# Reading the interface of a minibinder for a Nudix hydrolase

The target is a Nudix hydrolase domain-containing protein from Listeriaceae.

Target sequence: MKPVIPAVKAVIVKDGKFLVLRKQGMTEEIYELPGGKMNFGETHGEALFREVYEETKLQVQPFILYDTFENFQPDYQITGVIYLVEMPADQTIILSDEHRDYQFLPLEKESLAVIDLVFSSRMERWDFEAIKSFMKK

Starting binder, 94 residues: GAELIALLVDLLIRQAGITLSPEYKKALRILGQLVEKYKIQVPGGNVSVDEVFNQLKEKGTEEDRKLVNFFKEEAEKDKKIRNIIRHLFDFVIN

The site on the target includes a strand (E70 to Q73) followed by P74, a loop spanning G25 to I30, and a partly helical stretch from A113 to E124. The binder meets it mainly through helices 1 and 5. All structures here are computed, and effects on binding are inferred from those models rather than measured. Each design edits the baseline, the best sequence so far, which is initially the starting binder.

1. L4→Y + K80→N changes a leucine resting against target P74 and a lysine forming a salt bridge with target E124. Predicted affinity decreases, so the baseline stands. The model cannot place this binder reliably, leaving no contacts to explain the result.

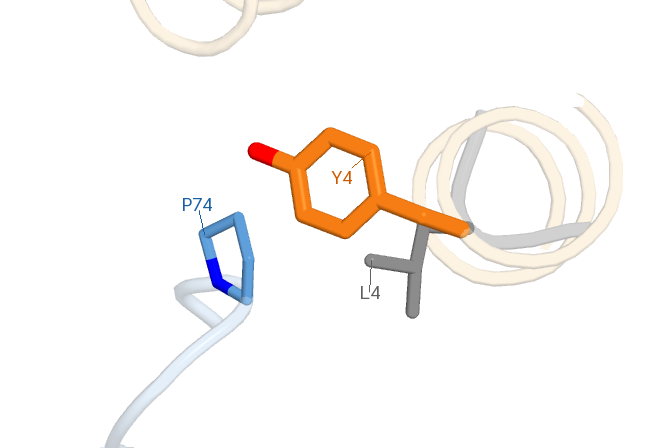
L4→Y beside target P74, with the old side chain gray, the new one orange and target residues blue. Each close-up shows one of several predicted models, with close polar atoms joined by dashes; the text follows the consensus of the predictions, so the two can differ.

2. R14→K replaces a helix 1 arginine that has no consistent target contact. The edit is predicted to improve binding and joins the baseline. K14 lies against target F72, while binder L11 gains target Q73 and binder Q15 reaches target V118 and the F72 backbone. The slimmer lysine may let the helix settle against the strand.

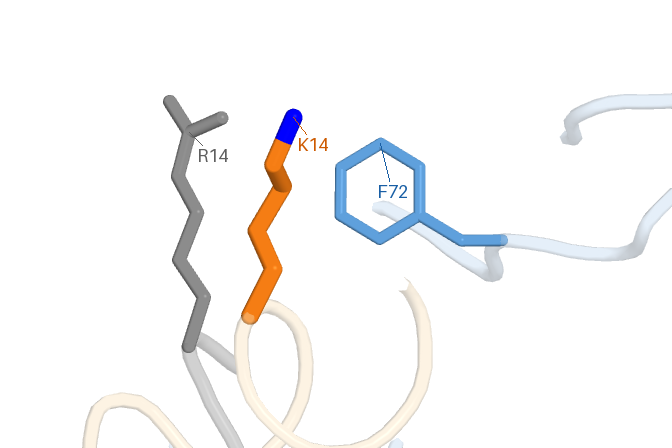
R14→K beside target F72.

3. K80→Y exchanges the helix 5 lysine paired with target E124 for an aromatic residue. Predicted affinity is essentially unchanged, and K80 stays. Tyrosine hydrogen-bonds to E124 and touches target L117, perhaps offsetting the loss of both the salt bridge and binder N83's bond to the L117 backbone.

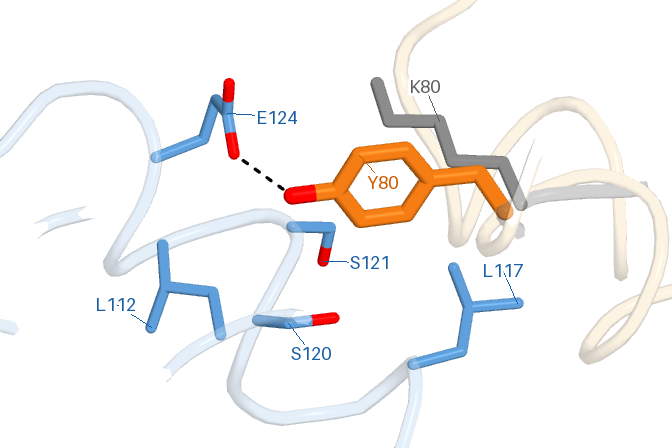
K80→Y with target L117, S121 and E124.

4. G17→N + N83→Q alters a loop glycine with no stable contact and a helix 5 asparagine that touches target L117 and bonds to its backbone. Predicted affinity increases greatly, and both edits carry forward. Q83 fits against target I30, D116 and L117 and hydrogen-bonds to the I115 and L117 backbones, whereas N17 only grazes target R125. Glutamine's extra methylene plausibly supplies useful reach, though neither edit is tested alone.

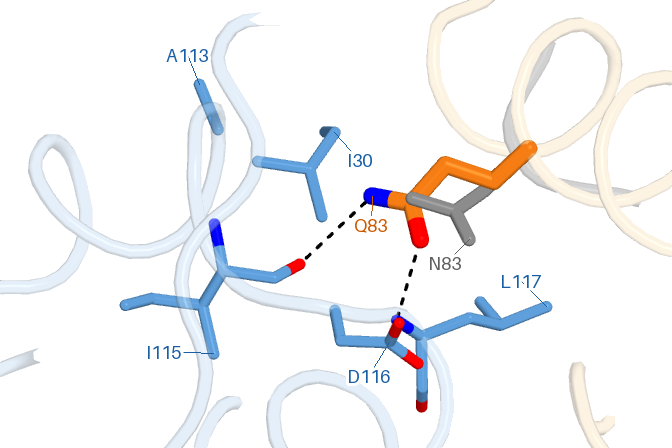
N83→Q among target I30, I115, D116 and L117.

5. Q15→R + F91→V edits both interface helices. Q15 hydrogen-bonds to the target backbone at E70 and F72 and touches F72, L117 and V118; F91 rests on target P74. This design is expected to be a much weaker binder and is dropped. R15 bonds to target N71 but loses both strand backbone bonds, while V91 still reaches P74. Those lost bonds are a likely cause, although the smaller valine may contribute.

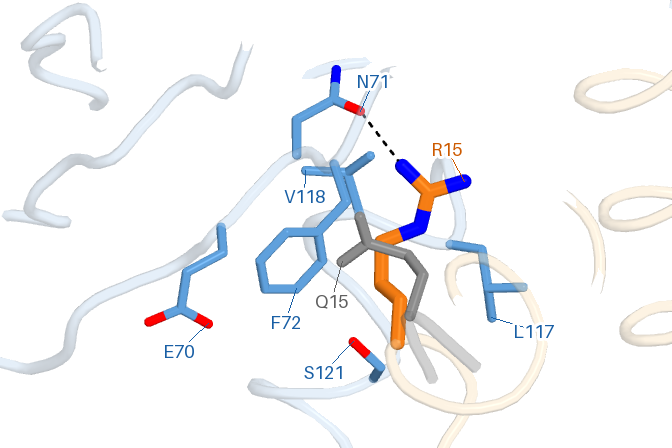
Q15→R with target E70, N71, F72 and V118.

6. In L11→I + N46→S, the original leucine contacts target F72 and Q73, and the loop asparagine contacts target G25. The pair is predicted to impair binding severely and is set aside. I11 retains only F72, binder L7 loses target P74, and S46 bonds to the G25 backbone. Isoleucine branches close to the main chain and might unseat helix 1, but the two effects cannot be separated.

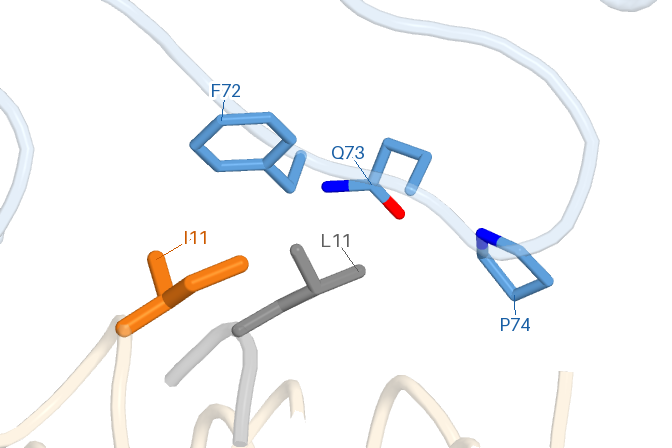
L11→I with target F72, Q73 and P74.

7. Q15→E + N46→R introduces charges at the glutamine bonded to the target strand and the asparagine beside target G25. Predicted affinity decreases sharply; neither is kept. Despite bonds to target S121 and Q24, E15 sits near acidic target E70 and R46 near basic target K23. Binder L7, L11 and K14 also lose contacts. Repulsion at either position could be responsible.

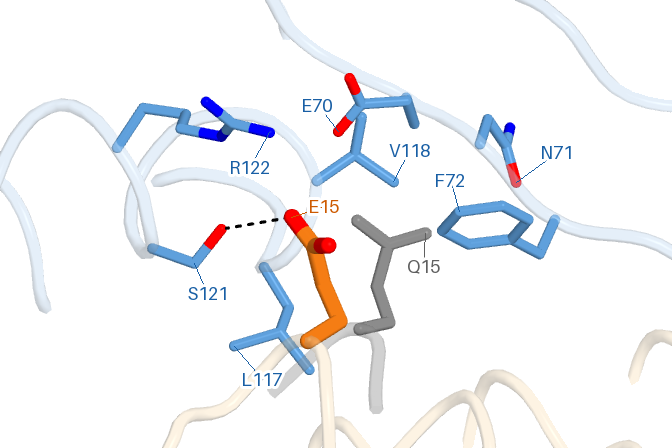
Q15→E with target E70, F72 and S121.

8. N46→V changes only the loop residue touching target G25. It is predicted to be damaging, so asparagine remains. Valine still meets G25, but binder V47 loses its backbone bond to target T27 and binder R86 leaves target M26. A branched, nonpolar residue may distort this loop.

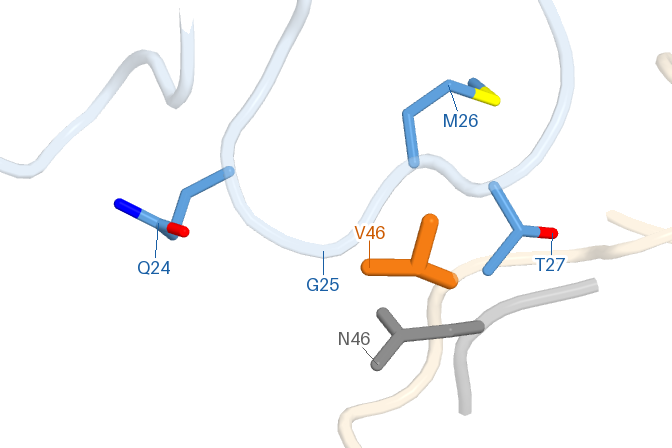
N46→V beside target G25, M26 and T27.

9. K14→L puts a hydrophobic residue where lysine lies against target F72. The result is expected to be a weaker binder, and the baseline holds. Leucine finds no lasting contact, and binder Q15 gains a bond to target S121 but loses V118 and the F72 backbone bond. As in design 2, lysine appears to help position its neighbor.

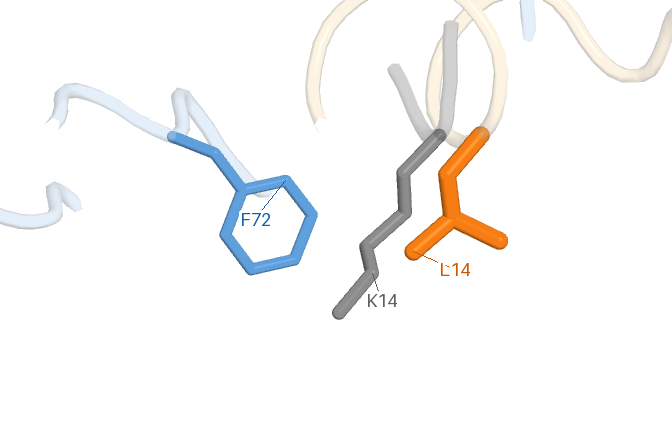
K14→L beside target F72.

10. L8→R replaces a helix 1 leucine that touches target P74. Predicted affinity increases, making this the baseline. Arginine preserves the P74 contact and adds a hydrogen bond to the target F72 backbone. Its hydrocarbon stem probably substitutes for leucine while its polar tip reaches the strand.

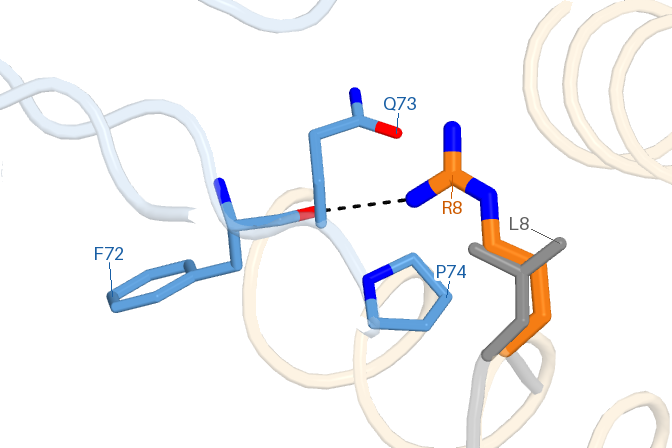
L8→R with target F72, Q73 and P74.

11. R86→F edits a helix 5 arginine lying against target M26 and E28. The change is predicted to be advantageous and is retained. Phenylalanine keeps both contacts and adds target I30. Despite the nearby acid, the methionine and isoleucine seem to make this patch better suited to a nonpolar ring.

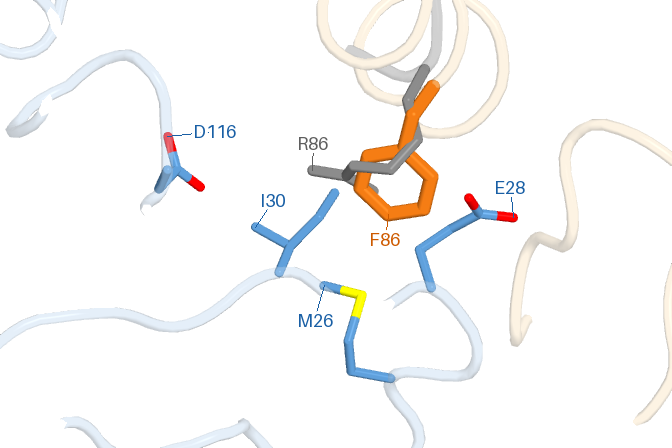
R86→F with target M26, E28 and I30.

12. Q15→Y places a ring where glutamine bridges the target strand and target L117 and V118. Predicted affinity decreases steeply, so Q15 stays. Tyrosine touches target N71 and F72 and keeps the F72 backbone bond, but loses E70, L117, V118 and S121. Binder R8 and L11 also lose target P74. This single edit suggests that the ring is too bulky to fit as glutamine does.

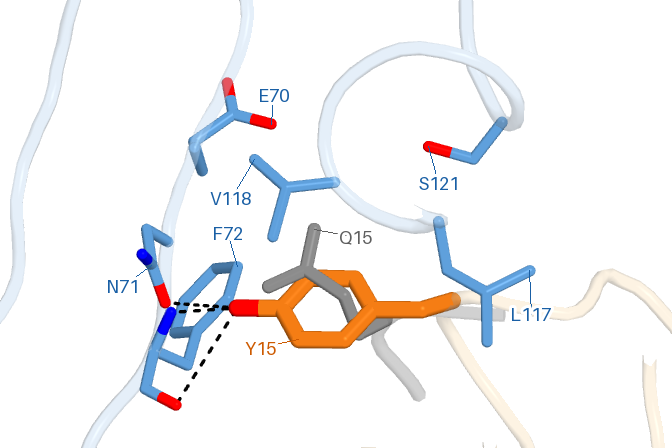
Q15→Y among target E70, F72, L117 and V118.

13. F89→L shrinks a helix 5 residue with no persistent target contact. It is predicted to be tolerated, with no gain to change the baseline. Leucine likewise stays clear of the target, which probably explains the indifference.

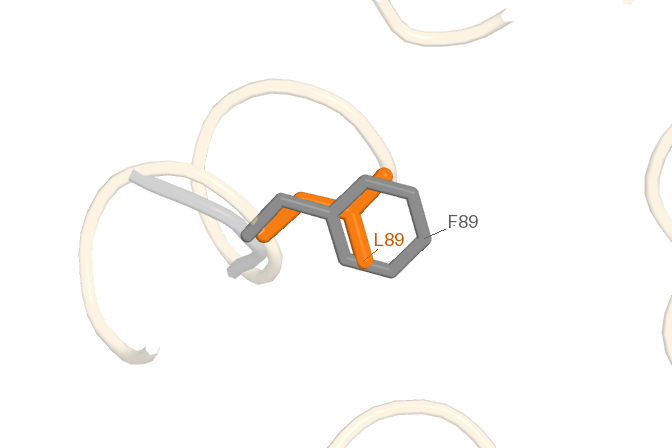
F89→L, with no target residue close enough to draw.

14. K14→L + Q15→M replaces the lysine on target F72 and the glutamine bonded to the strand. This design is expected to be a far weaker binder and is discarded. L14 makes no regular contact, and M15 touches target L117 and V118 without bonding to the strand. Binder L7, R8 and L11 lose contacts too. K14→L was already unfavorable alone; methionine's lack of an amide probably adds to the cost.

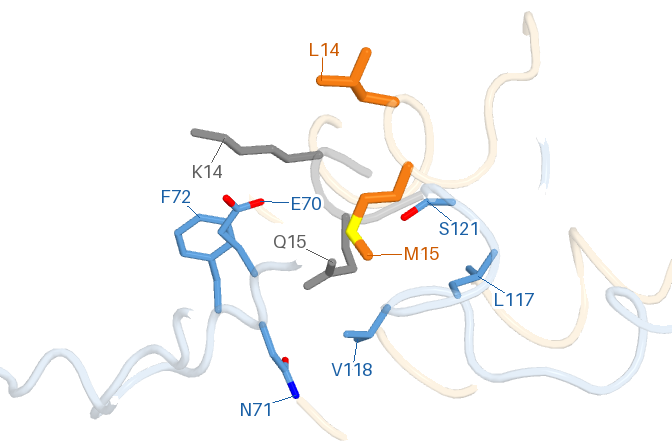
K14→L + Q15→M with target E70, F72, L117 and V118.

15. F91→Y adds a hydroxyl to the ring resting on target P74. Predicted affinity stays about level, and F91 remains. Tyrosine makes the same contact, suggesting that the hydroxyl adds little.

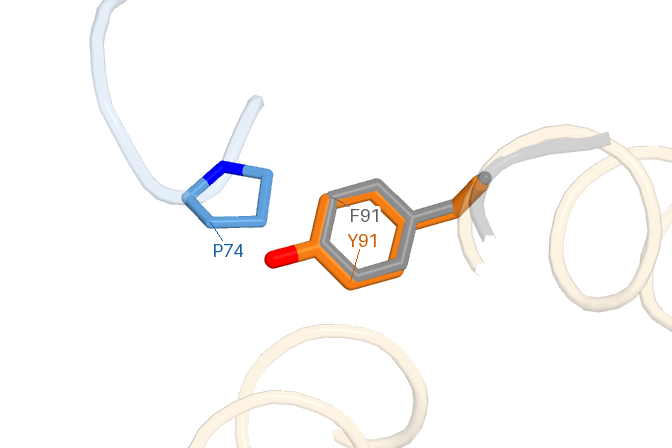
F91→Y beside target P74.

16. N46→D gives the loop residue beside target G25 a negative charge. The edit is predicted to be neutral and is not adopted. Aspartate maintains the contact and, being shaped like asparagine, may preserve the loop in a way valine does not.

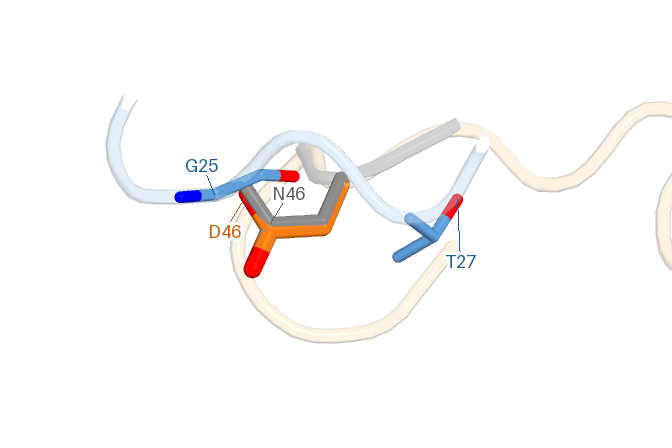
N46→D with target G25 and T27.

17. L4→F enlarges a helix 1 residue that only brushes target P74 in the baseline. Predicted binding hardly changes, so leucine stays. The ring finds no stable partner, consistent with a position at the edge of the interface.

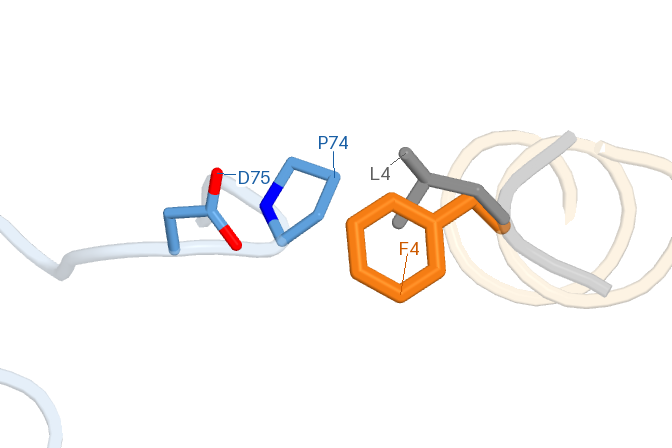
L4→F near target P74 and D75.

18. Q15→E + Q83→K replaces two glutamines bonded to the target backbone, one at E70 and F72, the other at I115 and L117. Together they are predicted to impair binding, and neither carries forward. E15 keeps the F72 bond and adds target N71, but loses E70. K83 bonds to the target backbone at L112, A113 and I115, but gives up I30 and D116. The new bonds apparently fail to compensate, though each edit's share is unknown.

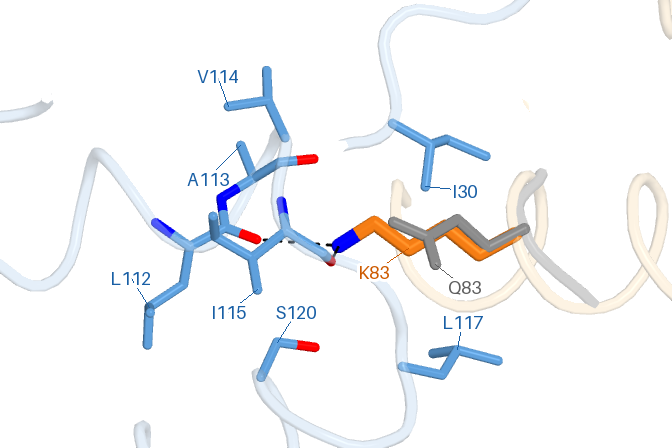
Q83→K with target I30, L112, A113, I115 and L117.

The best overall is design 11, which carries L8→R + R14→K + G17→N + N83→Q + R86→F and is expected to be a much stronger binder than the start.

Final sequence: GAELIALRVDLLIKQANITLSPEYKKALRILGQLVEKYKIQVPGGNVSVDEVFNQLKEKGTEEDRKLVNFFKEEAEKDKKIRQIIFHLFDFVIN

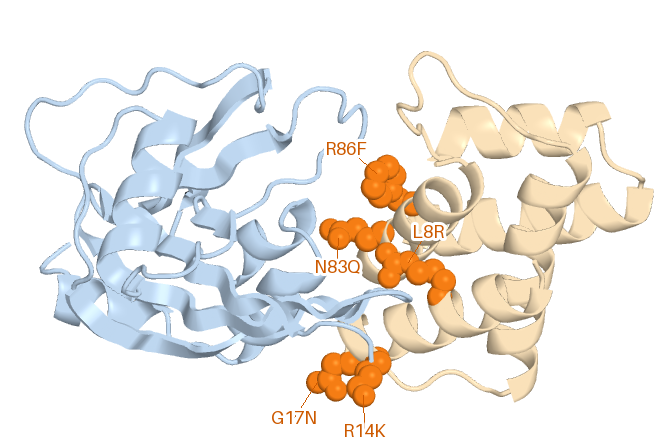
The final complex, with the target pale blue, the binder pale orange and side chains that differ from the start as orange spheres.

The predictions favor a binder that hydrogen-bonds to the target's exposed backbone and packs closely around those bonds. On binder helix 1, that means glutamine at 15 to bridge the strand and the target helix, arginine at 8 to reach the F72 backbone, and lysine at 14 against F72, with leucines at 7 and 11 covering the P74 region. On helix 5, they favor a nonpolar ring at 86 against target M26 and I30, and probably glutamine at 83, whose gain is seen only alongside N17. The binder loop accepts asparagine or aspartate at 46.

The models allow some freedom at binder positions 4, 80, 89 and 91, where the single edits change little. They argue against leucine at 14, valine at 46 and, less certainly, placing like charges near target E70 or K23. Above all, they favor keeping binder Q15: every design that replaces it loses the bond to the target E70 backbone and has lower predicted affinity.